Scientist: The target is a bacterial DUF7793 domain-containing protein.

Its sequence is: MDEENVIKTPGGNKVWCKDGIIHYLISAPVDESEAVQLRDEGWKFVDAGEAHLVSIDIQQSTQFSSAARRIWVEFFKHPKIFRAAIFGGNVFVRTLASFVIAASSRRNMKFFATEKEALKWLHVSVDQNIST

The starting minibinder is: MEIKDMTFKQAMKEYKKAVARKSKINDKIEALRAAKNKDLAEIKRLEKIAKDIEAYEFDLQDQMVYQLKQQ

Predicted structure:
Amino acid sequence: MDEENVIKTPGGNKVWCKDGIIHYLISAPVDESEAVQLRDEGWKFVDAGEAHLVSIDIQQSTQFSSAARRIWVEFFKHPKIFRAAIFGGNVFVRTLASFVIAASSRRNMKFFATEKEALKWLHVSVDQNIST
Amino acid sequence: MEIKDMTFKQAMKEYKKAVARKSKINDKIEALRAAKNKDLAEIKRLEKIAKDIEAYEFDLQDQMVYQLKQQ
């Protein structure tokens, strides 16, 4: 099994790159230092040219700090990140995510109920360039 | 009204206005950067305004989070 390139951050969250997508699994609280670590690991993949699409799983997420929200906005401002999809989460966490999306000033970020929908949308931007 | 005194609804309304205003300023900066005769002083002025609006956006976010936790 060759999918063990998963980076586990000190806070217990996960980041990996597969098929041109940076995947985040956010299952533990994200404070400032954790957000910096997640940002830096994701930026490594982008800077290396390995991925330009982002998938963020917040299904198990419960909170992230004000400072973390600022760092996520900074992450998404990277010019080589073309699209980002966020999925899952309860109403509270989704509300926090919506604040980050709006503050990022990007129209290529969307929220989805499920991973399947998120990945489908990310692949449309890569494969077909079809406006919907 | 002070941000600390806003309800969630009031803060959300202000937040949407701030986001829209920042978007318009960023569009103007983009146009100025594309112009043949770049007005660097005006770009700098607008960048400061956009930065100040972004700080206001985060303060409004914090107030909205606070109000959600009070429910």

Colleague: All the structures and binding outcomes we discuss are computed predictions, not measurements.

Scientist: How does the first candidate fare, with Gln61Leu in the binder's second helix?

Colleague: It is predicted to bind more weakly than the starting design, which remains the incumbent. Binder Gln61 lies against target Arg69 and Phe99, hydrogen bonding to the arginine and to the phenylalanine's backbone. Leucine is similar in size, but its side chain cannot form those bonds. That may explain why the candidate has no reliable placement on the target.

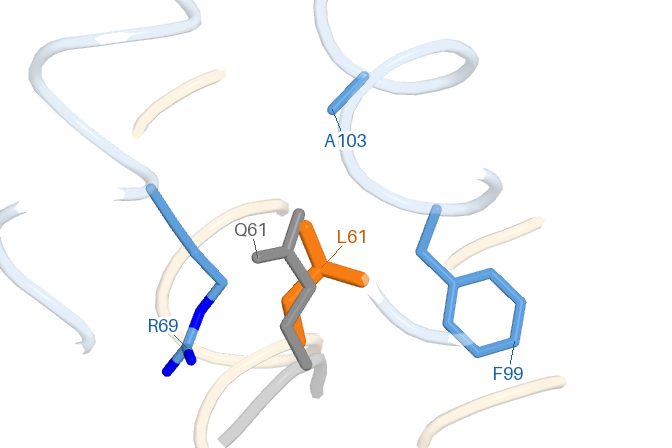
Gln61Leu beside target Arg69, Phe99 and Ala103, with the old side chain gray, the new one orange and the target's residues blue. Each close-up shows one of several predicted models, with close polar atoms joined by dashes; the description keeps to bonds found in a majority of the models.

Scientist: What about Leu68Met, near the end of the same helix?

Colleague: That comes out ahead in the prediction and becomes the incumbent. Methionine rests against target Phe92 and Thr95, as leucine does, while binder Val65 loses its packing against Phe92. The contacts don't explain the gain, though a flexible, unbranched side chain may fit this surface more comfortably.

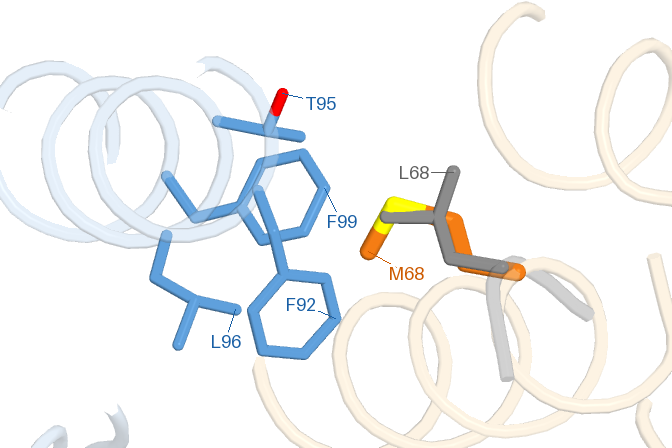
Leu68Met with target Phe92, Thr95, Leu96 and Phe99.

Scientist: From there, what happens with Val19Met in the first helix, plus Phe58Gln, Gln61Asn and Met68Tyr in the second?

Colleague: Predicted binding is far weaker, so none is kept. In the incumbent, binder Val19 meets target Ala102, and binder Phe58 covers target Arg70 and Val73. This candidate alters both, shortens the hydrogen-bonding side chain at 61 and puts a bulky ring at 68. No convincing complex emerges, and the blame can't be assigned to one replacement.

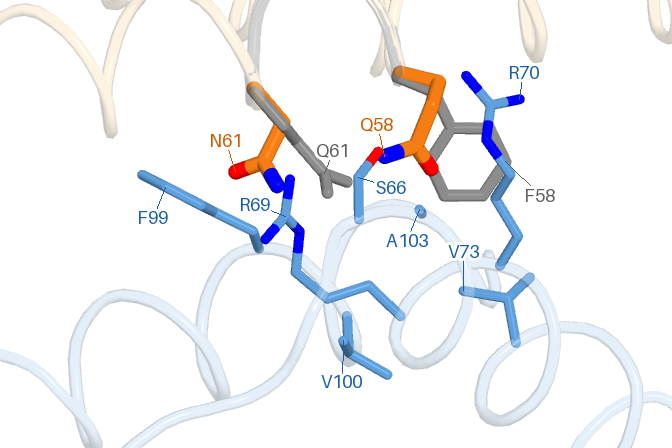
Gln61Asn and Phe58Gln laid onto the earlier design's pose, near target Arg69, Arg70, Val73 and Phe99.

Scientist: And Glu57Met, in the second helix?

Colleague: This candidate is predicted to bind more tightly and takes over as the incumbent. The glutamate only grazes target Ala103, whereas methionine settles against it. Alanine offers just a methyl group, so a nonpolar neighbor plausibly suits it better than a charged one.

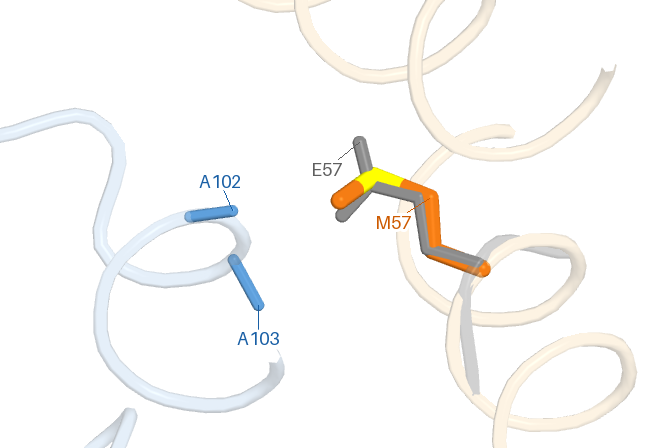
Glu57Met beside target Ala102 and Ala103.

Scientist: What does Ser23Met do in the first helix?

Colleague: It comes out ahead in the prediction and is carried forward. Serine hardly reaches target Arg107, but methionine lies along both Ser105 and Arg107 in a target loop. Binder Lys22 also gains packing against Ser105, and binder Asp27 forms a salt bridge with Arg107. The longer side chain may hold the loop where its neighbors can engage it.

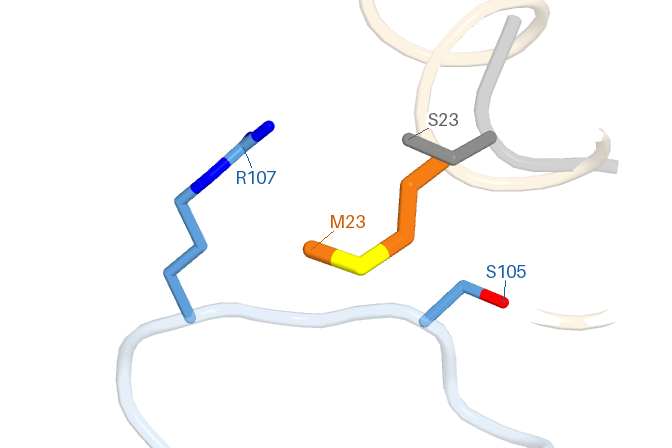
Ser23Met with target Ser105 and Arg107.

Scientist: Suppose Glu30Arg in the first helix comes with Lys44Ala, Ala55Glu and Met57Glu in the second?

Colleague: Together they give tighter predicted binding, so the new incumbent carries all four, including the return to Glu57. Binder Glu55 makes a salt bridge with target Arg70, where alanine has no lasting contact, and binder Asn26 gains a hydrogen bond to target Ser105. Binder Lys22 no longer packs against Ser105, but also escapes the like charge of target Lys77.

There are apparent costs: Glu57 gives up the packing against target Ala103, and binder position 30, previously out of contact, now puts a positive charge near target Arg107. Position 44 has no steady contact either way. The new salt bridge is a plausible contributor, but no candidate isolates it.

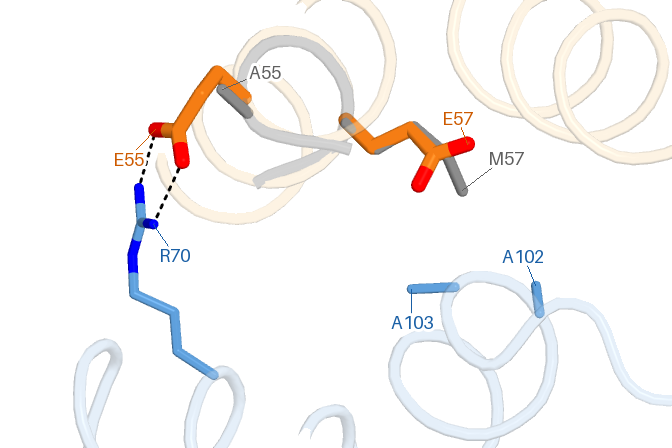
Met57Glu and Ala55Glu with target Arg70, Ala102 and Ala103.

Scientist: How does Gln61Trp, in the second helix, compare with that incumbent?

Colleague: It falls far behind in the prediction, and Gln61 stays. Tryptophan cannot reproduce the way glutamine's amide links target Arg69 and the Phe99 backbone, and its double ring probably crowds the site. The binder's placement becomes uncertain, as it does with leucine, suggesting that hydrophobic bulk is no substitute for those hydrogen bonds.

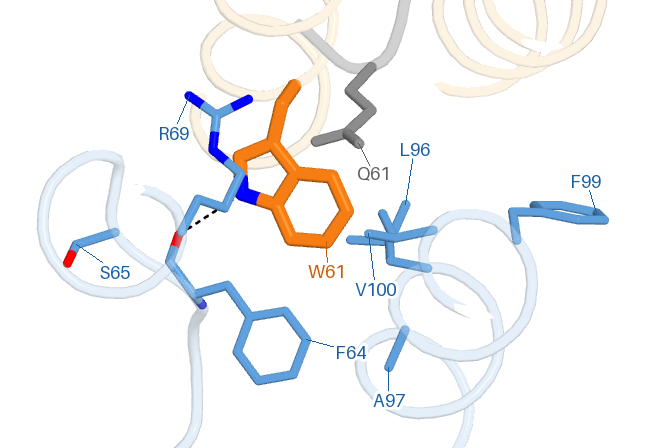
Gln61Trp among target residues including Arg69, Leu96, Phe99 and Val100.

Scientist: One turn along, what about Met64Arg?

Colleague: That is predicted to bind far more weakly and is set aside. Binder Met64 presses against the ring of target Phe99, while the arginine candidate has no dependable bound arrangement. Burying a charge in this nonpolar contact is probably costly, since it would have to shed water.

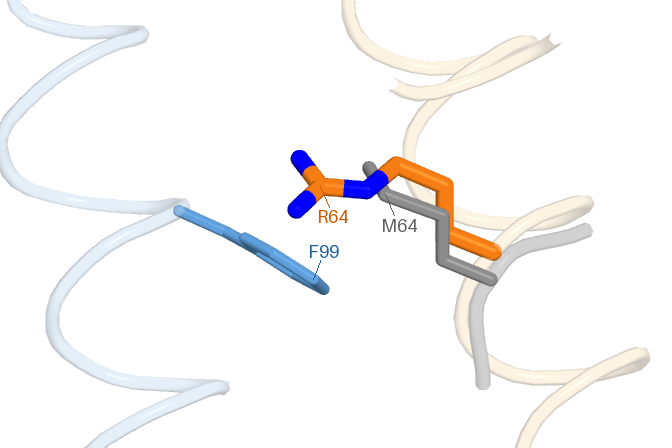
Met64Arg beside target Phe99.

Scientist: What is the result for Phe58Val, also in the second helix?

Colleague: A large drop in predicted binding, so the incumbent stands. The binder's phenylalanine spreads over target Arg70 and Val73, and a flat ring suits both valine and the hydrocarbon stretch of arginine. A short, branched replacement probably can't span that surface, although the modelled complex is too uncertain to show its contacts.

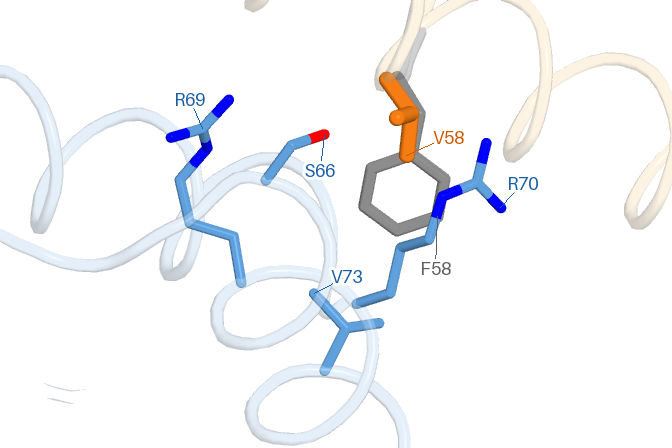
Phe58Val laid onto the earlier design's pose, with target Ser66, Arg69, Arg70 and Val73.

Scientist: And Phe58Tyr at the same position?

Colleague: It also comes out far behind in the prediction, and Phe58 is retained. Tyrosine still lies against target Arg70 but loses Val73. On the binder's other helix, Met23 and Asp27 lose their hold on target Arg107, and Asn26 loses its bond to target Ser105. The added hydroxyl may be hard to accommodate, shifting the binder enough to disturb distant contacts.

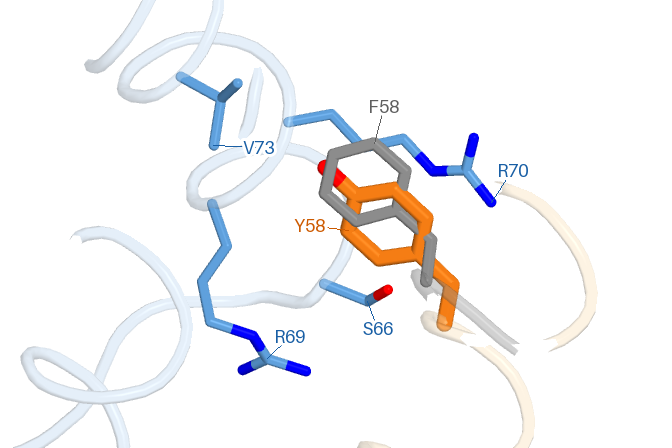
Phe58Tyr with target Ser66, Arg69, Arg70 and Val73.

Scientist: In the first helix, how does Asp27Glu do?

Colleague: Predicted binding weakens, so aspartate stays. Its salt bridge with target Arg107 dwindles to a glancing contact with glutamate, and the hydrogen bond from binder Asn26 to target Ser105 goes too. Since the charge is the same, the extra methylene probably puts the carboxylate out of position.

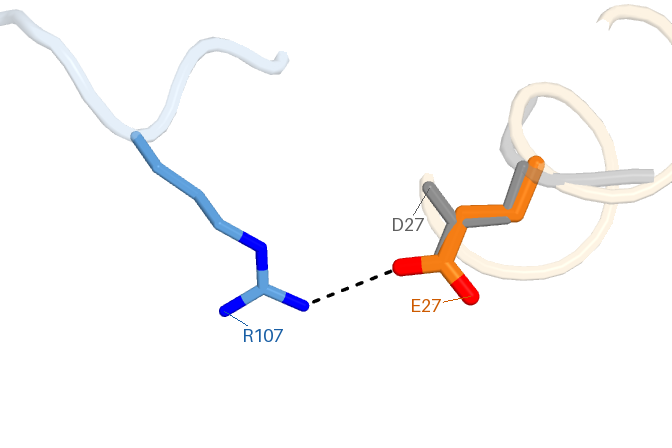
Asp27Glu beside target Arg107.

Scientist: What about Met23Ala, a turn earlier?

Colleague: The prediction puts it far behind the incumbent. Methionine reaches target Ser105 and Arg107, while alanine makes no sustained contact with the target. No other contact is seen to change, which suggests that methionine's own packing matters a good deal.

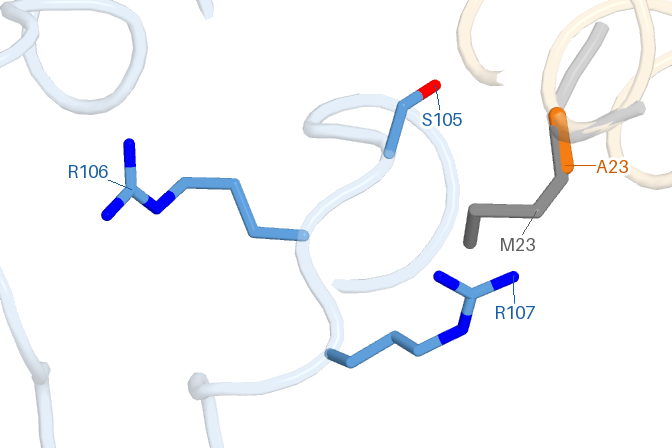
Met23Ala with target Ser105, Arg106 and Arg107.

Scientist: How does Val19His fare on that helix?

Colleague: It is predicted to bind much more weakly, and valine is kept. Either side chain touches target Ala102, but with histidine, binder Tyr15 loses both its packing against target Phe99 and its hydrogen bond to that backbone. Binder Val65 and Lys69 pick up contacts with target Phe99 and Phe92, respectively. The larger residue may tilt the binder, making a poor trade.

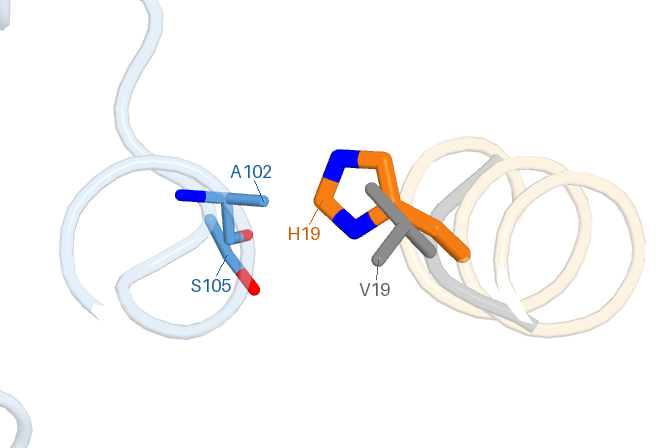
Val19His beside target Ala102 and Ser105.

Scientist: What if Asn26Leu in the first helix is combined with Phe58Glu, Met64Phe and Val65Gln in the second?

Colleague: That candidate trails far behind in the prediction and is dropped. It removes the amide that bonds to target Ser105 and the ring that covers target Arg70 and Val73. It also puts a rigid ring at 64, beside target Phe99, and a polar group at 65, where valine just brushes target Arg69, Leu96 and Phe99. There is no trustworthy bound structure, and these effects can't be separated.

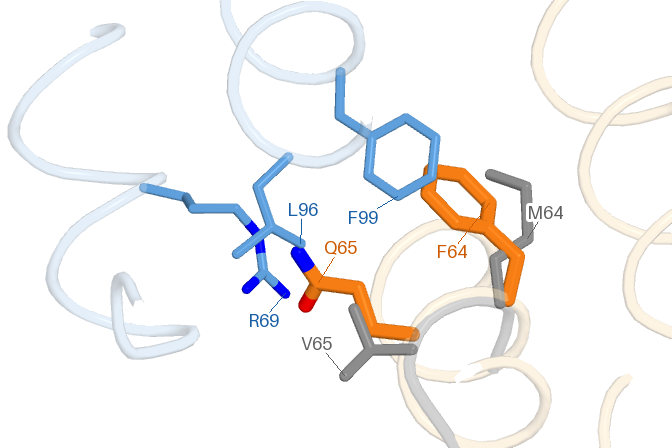
Val65Gln and Met64Phe laid onto the earlier design's pose, with target Arg69, Leu96 and Phe99.

Scientist: What does Tyr15Arg do in the first helix?

Colleague: It greatly weakens predicted binding, so Tyr15 remains. Tyrosine fits against target Phe99 and Ala102 and hydrogen bonds to the Phe99 backbone. Arginine keeps only the Phe99 packing. Binder Glu57 gains packing and a backbone hydrogen bond at target Ala103, but apparently that can't make up for tyrosine's combination of ring and hydroxyl.

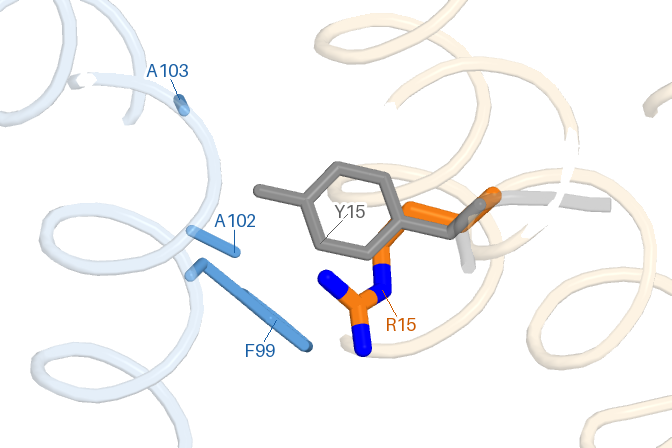
Tyr15Arg with target Phe99, Ala102 and Ala103.

Scientist: And Val19Ile and Lys22Tyr in the first helix, together with Glu54Asp and Met68Gln in the second?

Colleague: They come out far behind in the prediction, leaving the incumbent in place. There, binder Lys22 hydrogen bonds to the backbone of target Ala103, and binder Glu54 pairs with target Lys77. Tyrosine and the shorter aspartate may miss those partners, while isoleucine adds bulk by target Ala102 and glutamine brings polarity to target Phe92 and Thr95. The candidate's position on the target is unresolved, and any of these could contribute.

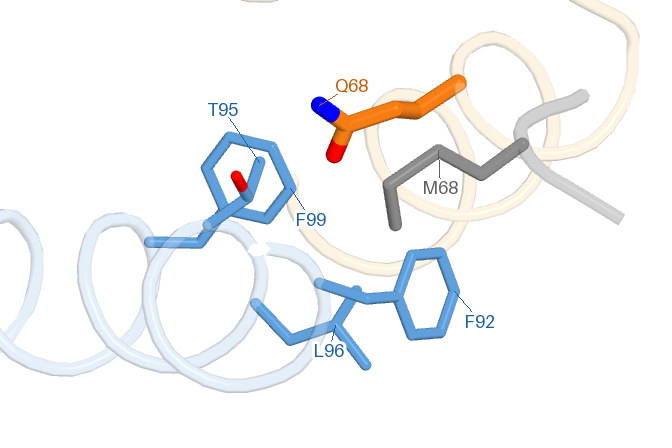
Met68Gln with target Phe92, Thr95, Leu96 and Phe99.

Scientist: Back in the first helix, how about Met23Val?

Colleague: It is predicted to bind more weakly and isn't adopted. Valine keeps the packing against target Ser105 but not Arg107. Binder Asn26 and Asp27 lose their bonds to that loop as well. Binder Arg30 is no longer near the like charge of Arg107, but any relief seems too small to compensate.

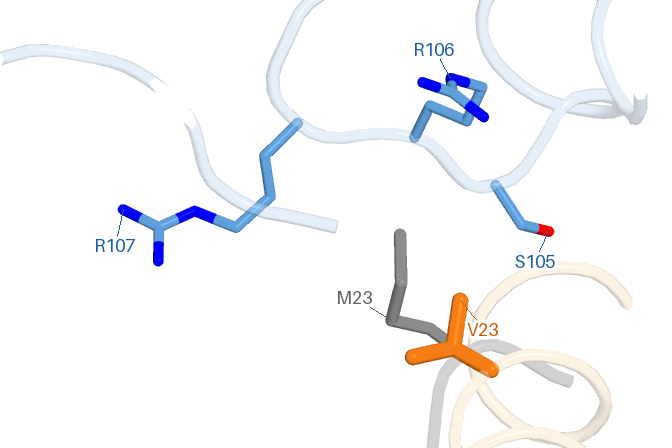
Met23Val beside target Ser105, Arg106 and Arg107.

Scientist: And Met23Thr?

Colleague: That comes out behind in the prediction too, so Met23 stays. Threonine only skims target Ser105, and binder Asn26, Asp27 and Arg30 lose the same contacts as with valine. Serine, alanine, valine and threonine all lack methionine's length, so reach toward target Arg107 looks like the common issue.

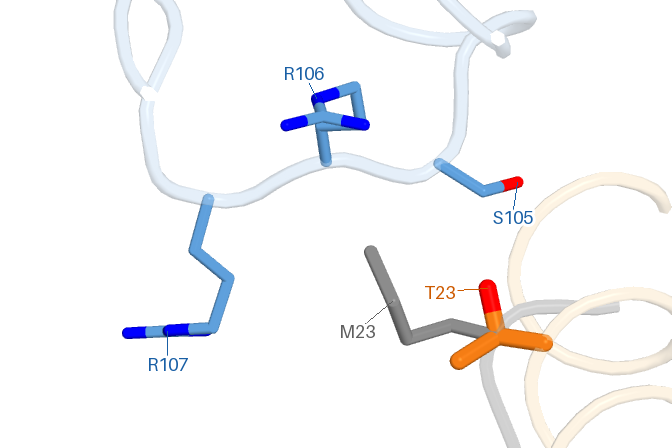
Met23Thr beside target Ser105, Arg106 and Arg107.

Scientist: What happens with Val19Tyr, in the same helix?

Colleague: Predicted binding is far weaker, and the incumbent holds. Tyrosine maintains the contact with target Ala102, but binder Tyr15 again loses its packing and hydrogen bond at target Phe99. Binder Val65 now meets target Phe92 and Phe99, and binder Lys69 meets Phe92. The resemblance to histidine suggests that a ring at 19 pushes Tyr15 out of place.

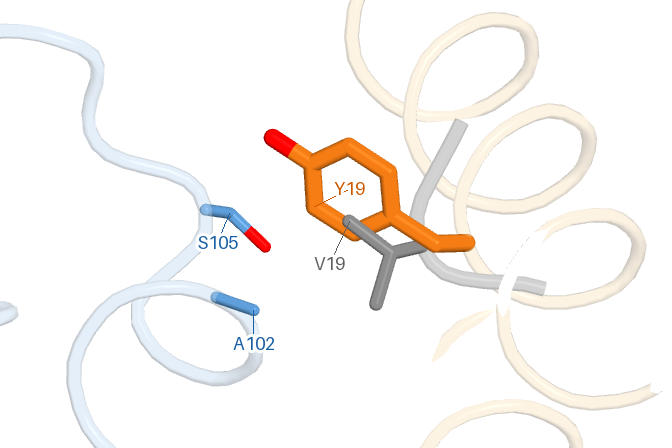
Val19Tyr with target Ala102 and Ser105.

Scientist: Which design is best overall?

Colleague: The one carrying Ser23Met, Glu30Arg, Lys44Ala, Ala55Glu and Leu68Met. It is predicted to bind far more tightly than the start, with a confidently modelled interface.

Its sequence is: MEIKDMTFKQAMKEYKKAVARKMKINDKIRALRAAKNKDLAEIARLEKIAKDIEEYEFDLQDQMVYQMKQQ

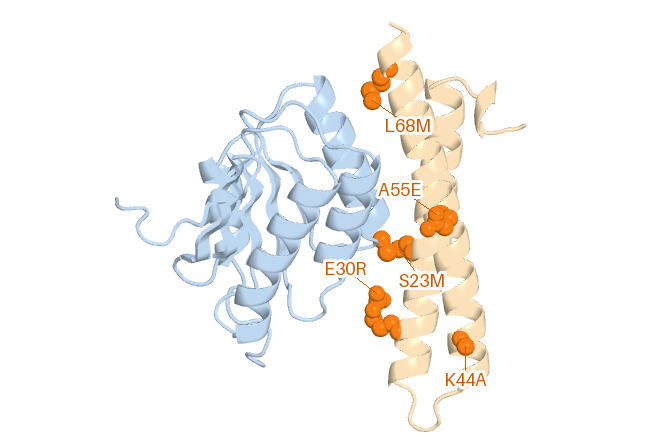
The whole final complex, with the target pale blue, the binder pale orange and side chains that differ from the start as orange spheres.

Scientist: So what does this target want from a binder?

Colleague: The predictions favor surrounding target Phe99 with binder Met12, Tyr15, Gln61 and Met64. The methionines supply nonpolar packing, while the tyrosine and glutamine also bond to its backbone. Nearby, they favor a compact valine at binder position 19, phenylalanine at 58 across target Arg70 and Val73, and methionine at 68 against target Phe92 and Thr95. A long, flexible methionine at 23 suits the target's loop. Methionine at 57 helps when introduced alone, though the best design does without it.

Around that core, binder Asp27, Glu54, Glu55 and Asp62 pair with target Arg107, Lys77, Arg70 and Arg69, respectively, while binder Lys22 and Asn26 add hydrogen bonds. The predictions argue against rings at 19, short side chains at 23, arginine at 15 or 64, and hydrophobic replacements at 61. They also disfavor Phe58Tyr and Asp27Glu, so even a chemically similar side chain needs the length and shape to fit.